Designing a minibinder against the oxoglutarate dehydrogenase inhibitor

The target was the oxoglutarate dehydrogenase inhibitor of Actinomycetota. The site on it consisted almost entirely of loops, which offered exposed backbone groups alongside hydrophobic and charged side chains.

Target sequence: MSENSGNSGSLDPQVETTSVFRADLLKEMESSAGSDASATSADNLPAGAGLLVVKRGPNAGARFLLDQETTSAGRHPESDIFLDDVTVSRRHAEFRRTEDGGYEVVDVGSLNGTYVNREPRNSQVLTTGDEIQIGKFRLVFLASPNN

Starting binder sequence: SEDEELMNISDDEFRALMRKAIDDGDDDARVKLMKAARYRNMKINAAKLGASESLGDKIVKAVIASQEDPNEPVDEDKFLEIAKAIIAAN

Co-folded model of the target and the binder:
Amino acid sequence: MSENSGNSGSLDPQVETTSVFRADLLKEMESSAGSDASATSADNLPAGAGLLVVKRGPNAGARFLLDQETTSAGRHPESDIFLDDVTVSRRHAEFRRTEDGGYEVVDVGSLNGTYVNREPRNSQVLTTGDEIQIGKFRLVFLASPNN
Amino acid sequence: SEDEELMNISDDEFRALMRKAIDDGDDDARVKLMKAARYRNMKINAAKLGASESLGDKIVKAVIASQEDPNEPVDEDKFLEIAKAIIAAN
């Protein structure tokens, strides 16, 4: 029972709000969300890989590994990242590997558009901490620390 | 309406306006630009379904009118339902 802090939420406000322990926060979110398919830690990512973490929306806390040249995201059941919400287009966006081992997100004609850090983008090279909005889903991108 | 003026600017100009609104903390400008971007995307998607330019405007206005919260992303199934009905009637 953690009622001794000034905030009655699920986190200790002075420690748990800092981004310094990003990998520990993601692990904690995974444990509390009970996720099973997205157990991959950002600290364990091989070079050239990335991680997407659902921050807000359906399936908050879910994690998706980016380790292919192109990873599709959409409401279509065959999408590599299946985002099951009517605000997501069937073919919404793709995460494409860049020549220097990172990733970019590319909107592929979605109805609601794709936003990176609250800006609408047709495409955007991603860096760790970038927020991607696809429909009601808000995702955070984490690059491999081993690049 | 006011969003119609924003339909005619380039992607680069639109993005510059959005960047300025965010940097200035101008939430009203940011919301206006987000609504314009959504209108533009819906017009493009209506055209993919075969709507003429004027019919696309009717579809988008009907979709916006159907939203309980116009600041939320559009339900794609509802968009398709409305678009197909309007196209079939015209």

The binder was a helical protein of 90 residues. Its helix 2 lay against the target stretch from R118 to N122, and helix 3 reached target R118 and L111. A binder loop and helix 5 met target R75, V86, T87, S89, L111 and N112. All structures and binding outcomes described here came from computed models of the complex, not from measurements. Each variant was made from the best design so far, called the baseline, and every edit refers to a binder position.

The first variant carried F79K, in helix 5, where the phenylalanine had rested against target L111. It was far less likely to bind, by the model, and no reliable bound arrangement emerged. Putting a charge in place of an aromatic ring probably spoiled the hydrophobic packing around the leucine.

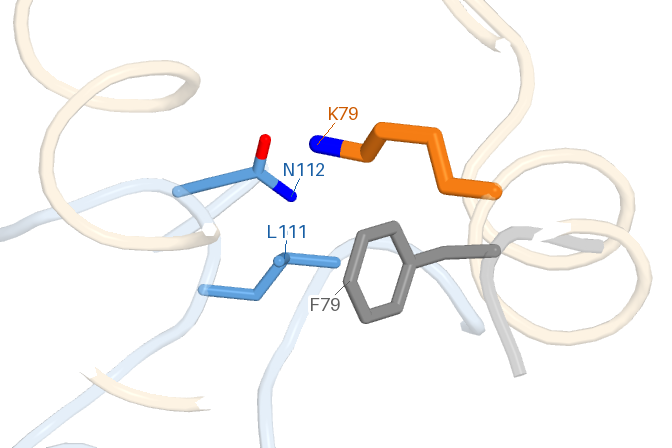
F79K near target L111 and N112, overlaid on the earlier pose, with the old side chain gray, the new one orange and target residues blue. Dashes in these pictures mark polar contacts in a single prediction; the text goes by what most predictions agree on, which may be fewer bonds.

K48H changed a helix 3 lysine that had only grazed target G109. The modelled interaction got weaker. The histidine kept no consistent contact with the target, so the lysine's reach or charge may have helped, although such a marginal contact explained little.

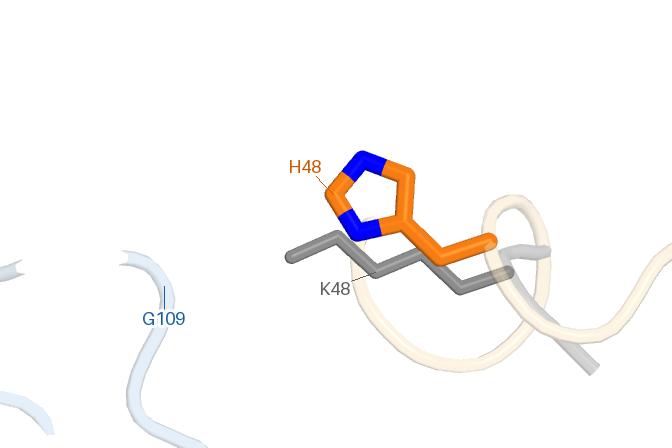
K48H beside target G109.

F79L returned to the phenylalanine on target L111, this time with a smaller hydrophobic residue. The variant was predicted to bind much more weakly and could not be placed on the target with confidence. Taken with F79K, this suggested that hydrophobicity alone was insufficient, and that the ring's size or shape supported either the interface or the binder's own fold.

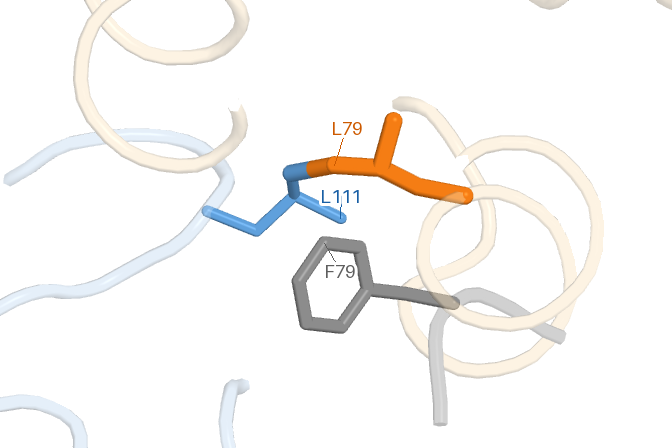
F79L with target L111.

R30S shortened a helix 3 arginine that had lain against target R118 despite their shared positive charge. The modelled interface deteriorated sharply, leaving no dependable pose. Removing a repulsion might have seemed helpful, but serine presumably gave up packing that only a longer side chain could supply.

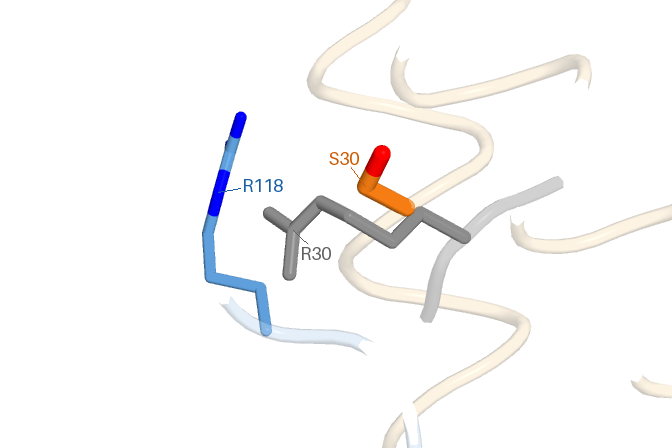
R30S next to target R118.

In helix 2, M18Q replaced a methionine that had touched target E119 and P120. Predicted binding weakened. The glutamine still met P120 but no longer E119, and its polar amide was probably a poorer partner than methionine for the nonpolar proline ring.

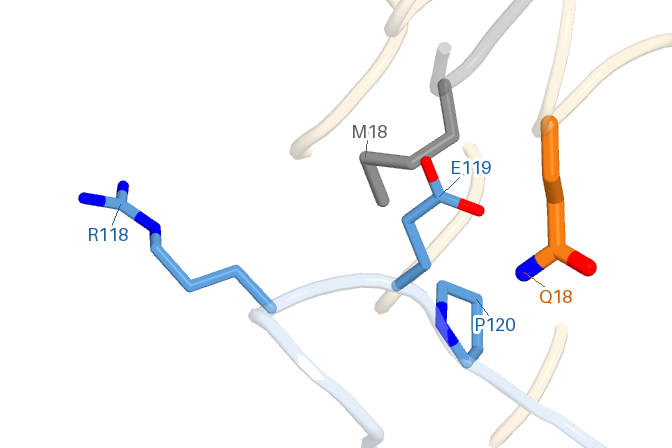
M18Q with target R118, E119 and P120.

N41V/D75Y/E76I/D77L made several polar positions more hydrophobic. N41, in helix 3, had brushed target residues S110 to G113, and loop residue D75 had touched target V86. In helix 5, E76 and D77 had formed salt bridges with target R75, and E76 had also hydrogen-bonded to target S89 and the V86 backbone. The model judged this variant far less likely to bind and gave it no trustworthy placement. Losing the acidic partners of R75 was a plausible cause, but no edit was tested separately.

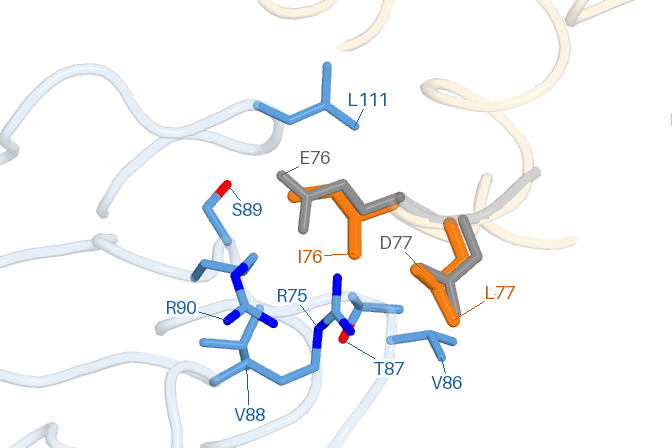
E76I/D77L overlaid on the earlier pose, near target R75, V86, S89 and L111.

P73L altered the loop before helix 5, where proline had contacted target T87 and N112. The modelled interface improved, and this variant became the baseline. Leucine kept those contacts and extended to target G135, so its longer side chain probably covered the patch more fully. Elsewhere, binder N41 settled against target L111, while binder E76 lost its hydrogen bond to target S89.

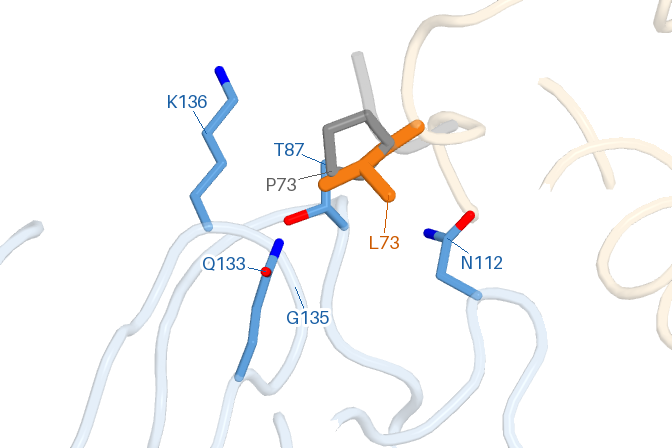
P73L among target T87, N112, Q133, G135 and K136.

I22V/L73R/V74I/D77L changed that new leucine along with other positions. I22, in helix 2, had skimmed target R118 and E119, loop residue V74 had held target L111 and N112, and D77 had paired with target R75. The modelled interaction got much weaker. R73 retained the leucine's contacts and added a hydrogen bond to the target G135 backbone, I74 behaved like valine, and V22 met target E119. L77 lay against target R75 and V86 without a salt bridge, and binder F14 left target P120. Those losses may have outweighed the new bond, though the edits' effects could not be separated.

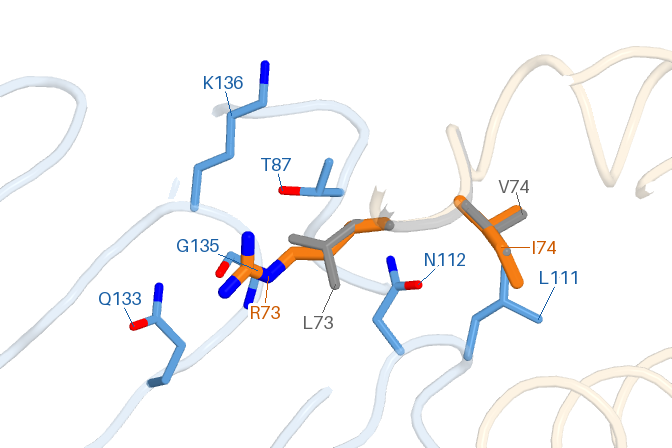
L73R/V74I with target T87, L111, N112 and G135.

I22V was then made alone, trimming the isoleucine that sat loosely by target R118 and E119. The variant was predicted to bind more weakly. Valine contacted target E119, but binder F14 again left target P120, and binder R19 lost its salt bridge to E119. In this setting, the smaller side chain seemed to alter how helix 2 sat on the target.

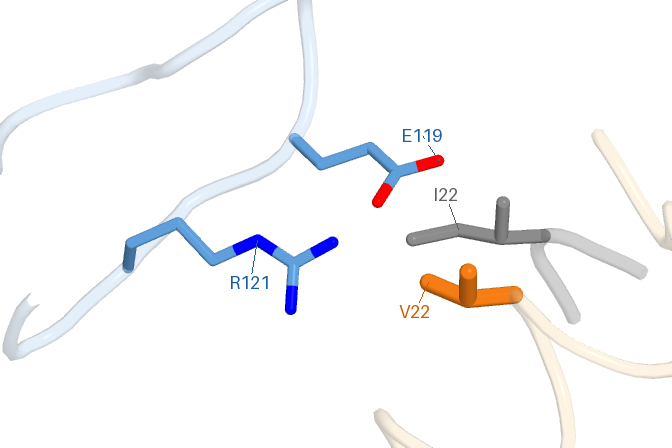
I22V near target E119 and R121, with the old binder overlaid on the new pose.

R30Y put an aromatic residue in place of the arginine beside the like-charged target R118. Predicted binding was essentially unchanged, and the edit was not kept. Tyrosine lay against R118 and hydrogen-bonded to its backbone. Binder E76 gained polar contacts with target S89 and R90, while binder N41 lost its packing against target L111. The contrast with serine suggested that position 30 needed bulk more than positive charge.

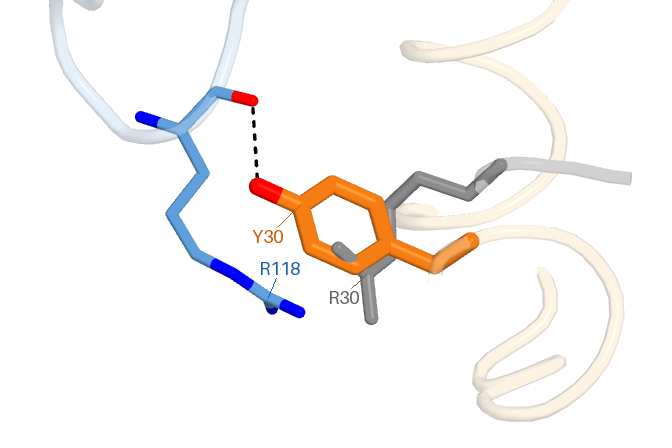
R30Y beside target R118.

R38I replaced a helix 3 arginine that had made only glancing contact with target L111 and N112. This variant was more likely to bind, by the model, and R38I joined P73L in the baseline. Isoleucine sat against target N112, and binder D27 gained a salt bridge to target R118. A compact, branched side chain probably fitted the loop surface better than a long, flexible, charged one.

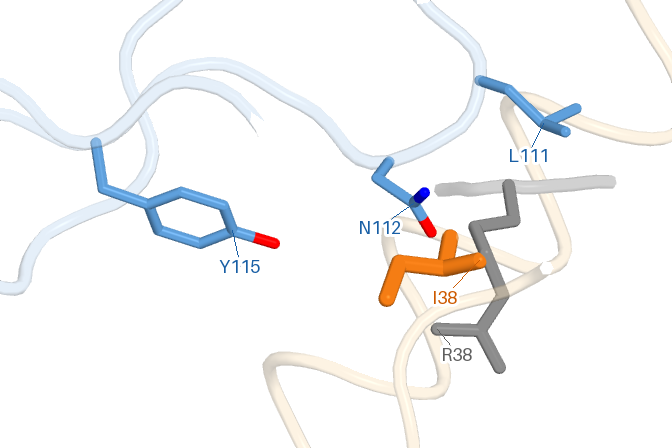
R38I with target L111, N112 and Y115.

D69S/N71E/E76T/F79K combined edits at loop positions lacking any regular target contact with edits in helix 5. There, E76 had engaged target R75, V86, S89, R90 and L111, and F79 had also covered L111. The modelled interface deteriorated severely, with no convincing bound pose. F79K alone had done similar damage earlier and could have accounted for this, so little could be learned about the other edits.

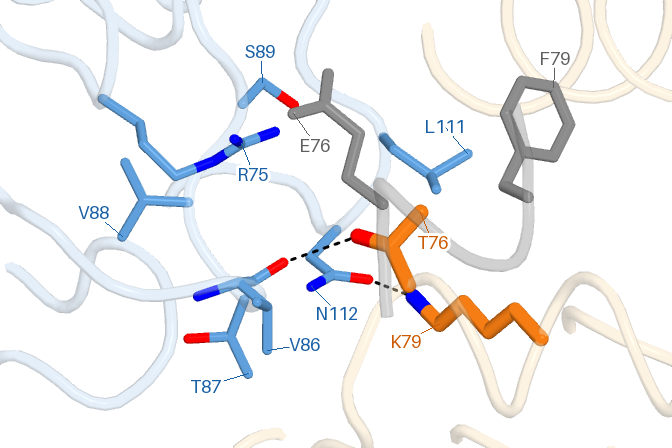
E76T/F79K near target R75, V86, S89 and L111.

R19K/R30E/I38R/L73P reversed both retained edits, at residues touching target T87, N112 and G135. It also changed R19, the salt-bridge partner of target E119, and R30, the neighbor of target R118. Predicted binding was far weaker. E30 formed a salt bridge with R118, but binder D27 lost its own, and K19 merely touched E119. P73 no longer reached G135, and R38 hardly met N112. The new charge pair apparently could not compensate for the combined losses.

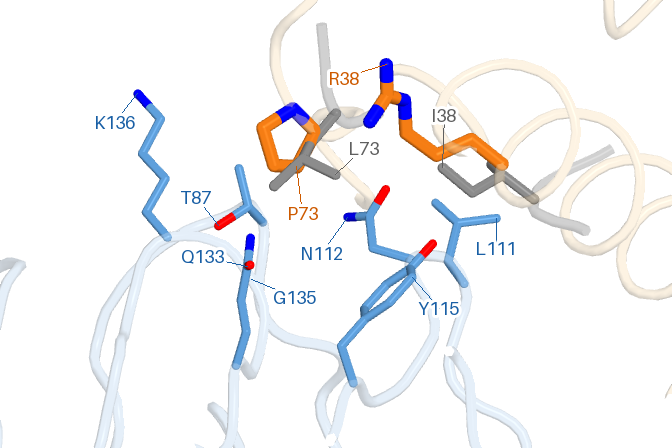
L73P/I38R with target T87, L111, N112, Y115 and G135.

N41M removed a helix 3 asparagine that, in this baseline, both leaned on target L111 and hydrogen-bonded to its backbone. The modelled interaction got weaker. Methionine preserved the packing but not the bond, and the salt bridge from binder D27 to target R118 also disappeared. The exposed backbone here probably favored a polar partner, even beside a leucine side chain.

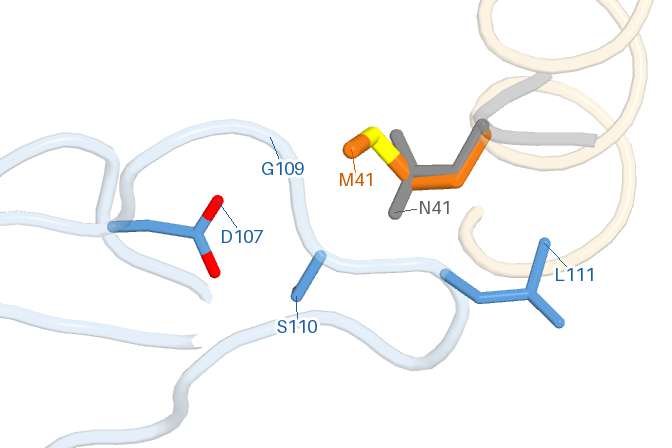
N41M near target D107, G109, S110 and L111, with the old binder overlaid on the new pose.

D57S changed an aspartate in helix 4 that had no persistent contact with the target. The variant was about as likely to bind, by the model, and the baseline was retained. Serine also stayed clear of the target, consistent with a position outside the interface.

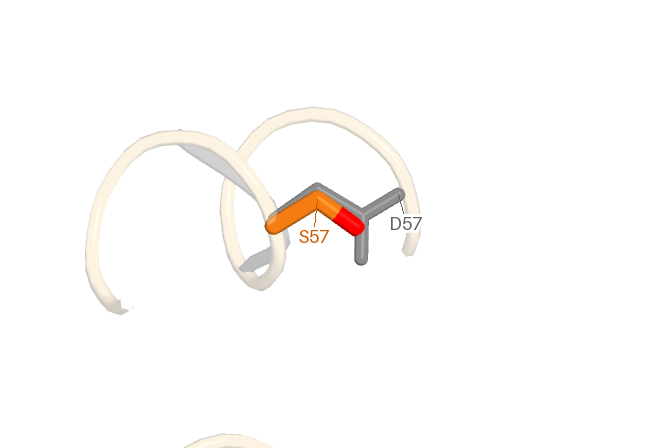
D57S, with the old binder overlaid on the new pose and no target residue near enough to show.

F14M/I22V/R30Y/A37V edited helices 2 and 3 together. F14 had rested on target P120, I22 on target R118 and E119, and R30 on R118, while A37 had lacked a regular partner. The variant was predicted to bind more tightly and became the baseline. The binder shifted, with V37 now against P120 and M14 only grazing it. V22 and Y30 both met R118, and Y30 hydrogen-bonded to its backbone. Binder D11 gained a hydrogen bond to target N122 and binder R15 settled on E119 and P120, although binder D27 lost its salt bridge. On an earlier baseline, I22V alone had been unfavorable and R30Y neutral, so the gain may have come from joint repacking, and no single edit could be credited.

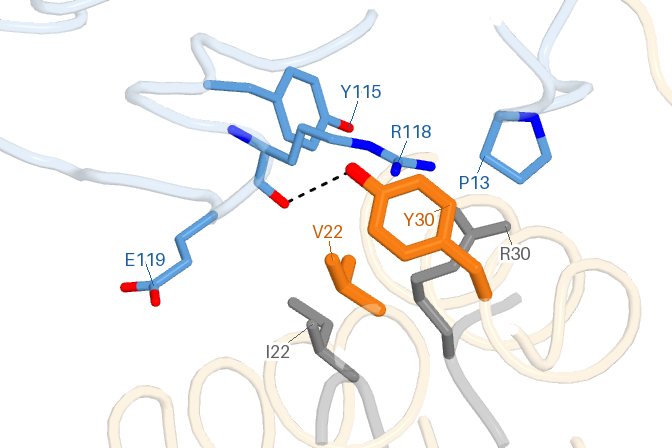
R30Y/I22V with target P13, Y115, R118 and E119.

D27E/P70S/N71R/D75A changed a helix 3 aspartate and several loop residues, of which only D75 had consistently touched the target, at V86. The modelled interaction stayed about as strong, and the edits were not adopted. The pose moved, E27 formed a salt bridge with target R118, and A75 still met V86, while S70 and R71 found no lasting partner. An added salt bridge thus did not guarantee a predicted gain, and the charge at position 75 appeared dispensable in this combination.

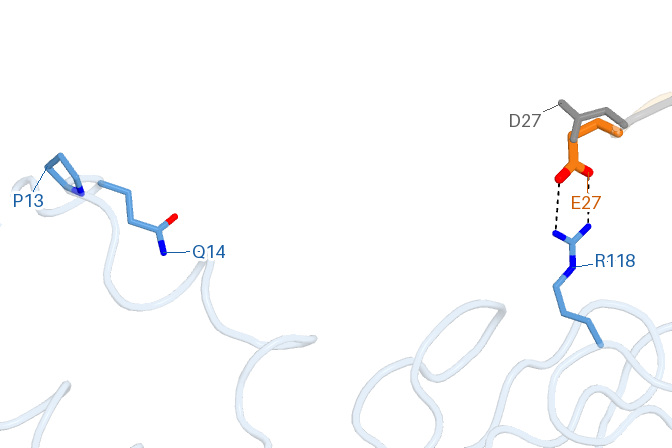
D27E near target P13, Q14 and R118.

The best design overall carried F14M/I22V/R30Y/A37V/R38I/P73L and was, by the model, far more likely to bind than the starting design. Its interface was predicted with confidence.

Final binder sequence: SEDEELMNISDDEMRALMRKAVDDGDDDAYVKLMKAVIYRNMKINAAKLGASESLGDKIVKAVIASQEDPNELVDEDKFLEIAKAIIAAN

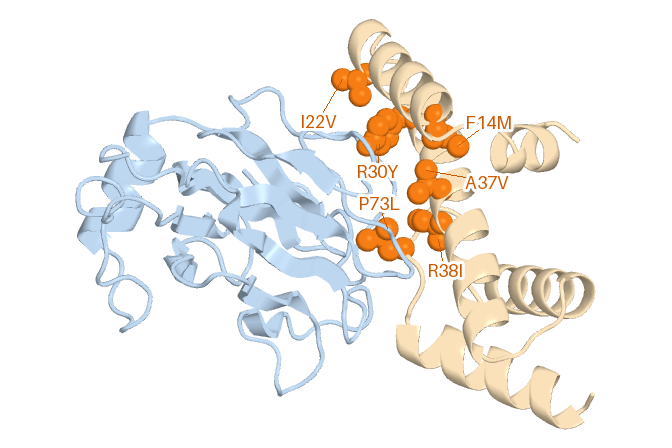
The whole final complex, with the target pale blue, the binder pale orange and side chains that differ from the start as orange spheres.

Taken together, the predictions favored a binder that surrounded target L111 with hydrophobic side chains at M42, V74 and F79, with phenylalanine strongly preferred over leucine or lysine at 79. Beside them, binder N41 and N45 supplied hydrogen bonds to the target loop's backbone. Aliphatic residues were favored at the edge of this patch, with isoleucine at 38 against target N112 and leucine at 73 spanning target T87, N112 and G135. Acidic E76 and D77 paired with target R75, although they were only ever changed alongside other residues.

Along target R118 to N122, the predictions favored methionine at binder position 18 against target P120 and a large side chain at 30 against R118. The best design also kept binder R19 paired with target E119, and had valines at 22 and 37, which were favorable as a set with M14 and Y30. The models argued against cutting position 30 down to a small residue, making 18 polar, swapping K48 for histidine or trimming 22 on its own. They also disfavored variants that traded hydrogen bonds or salt bridges at 41, 76 and 77 for hydrophobic bulk.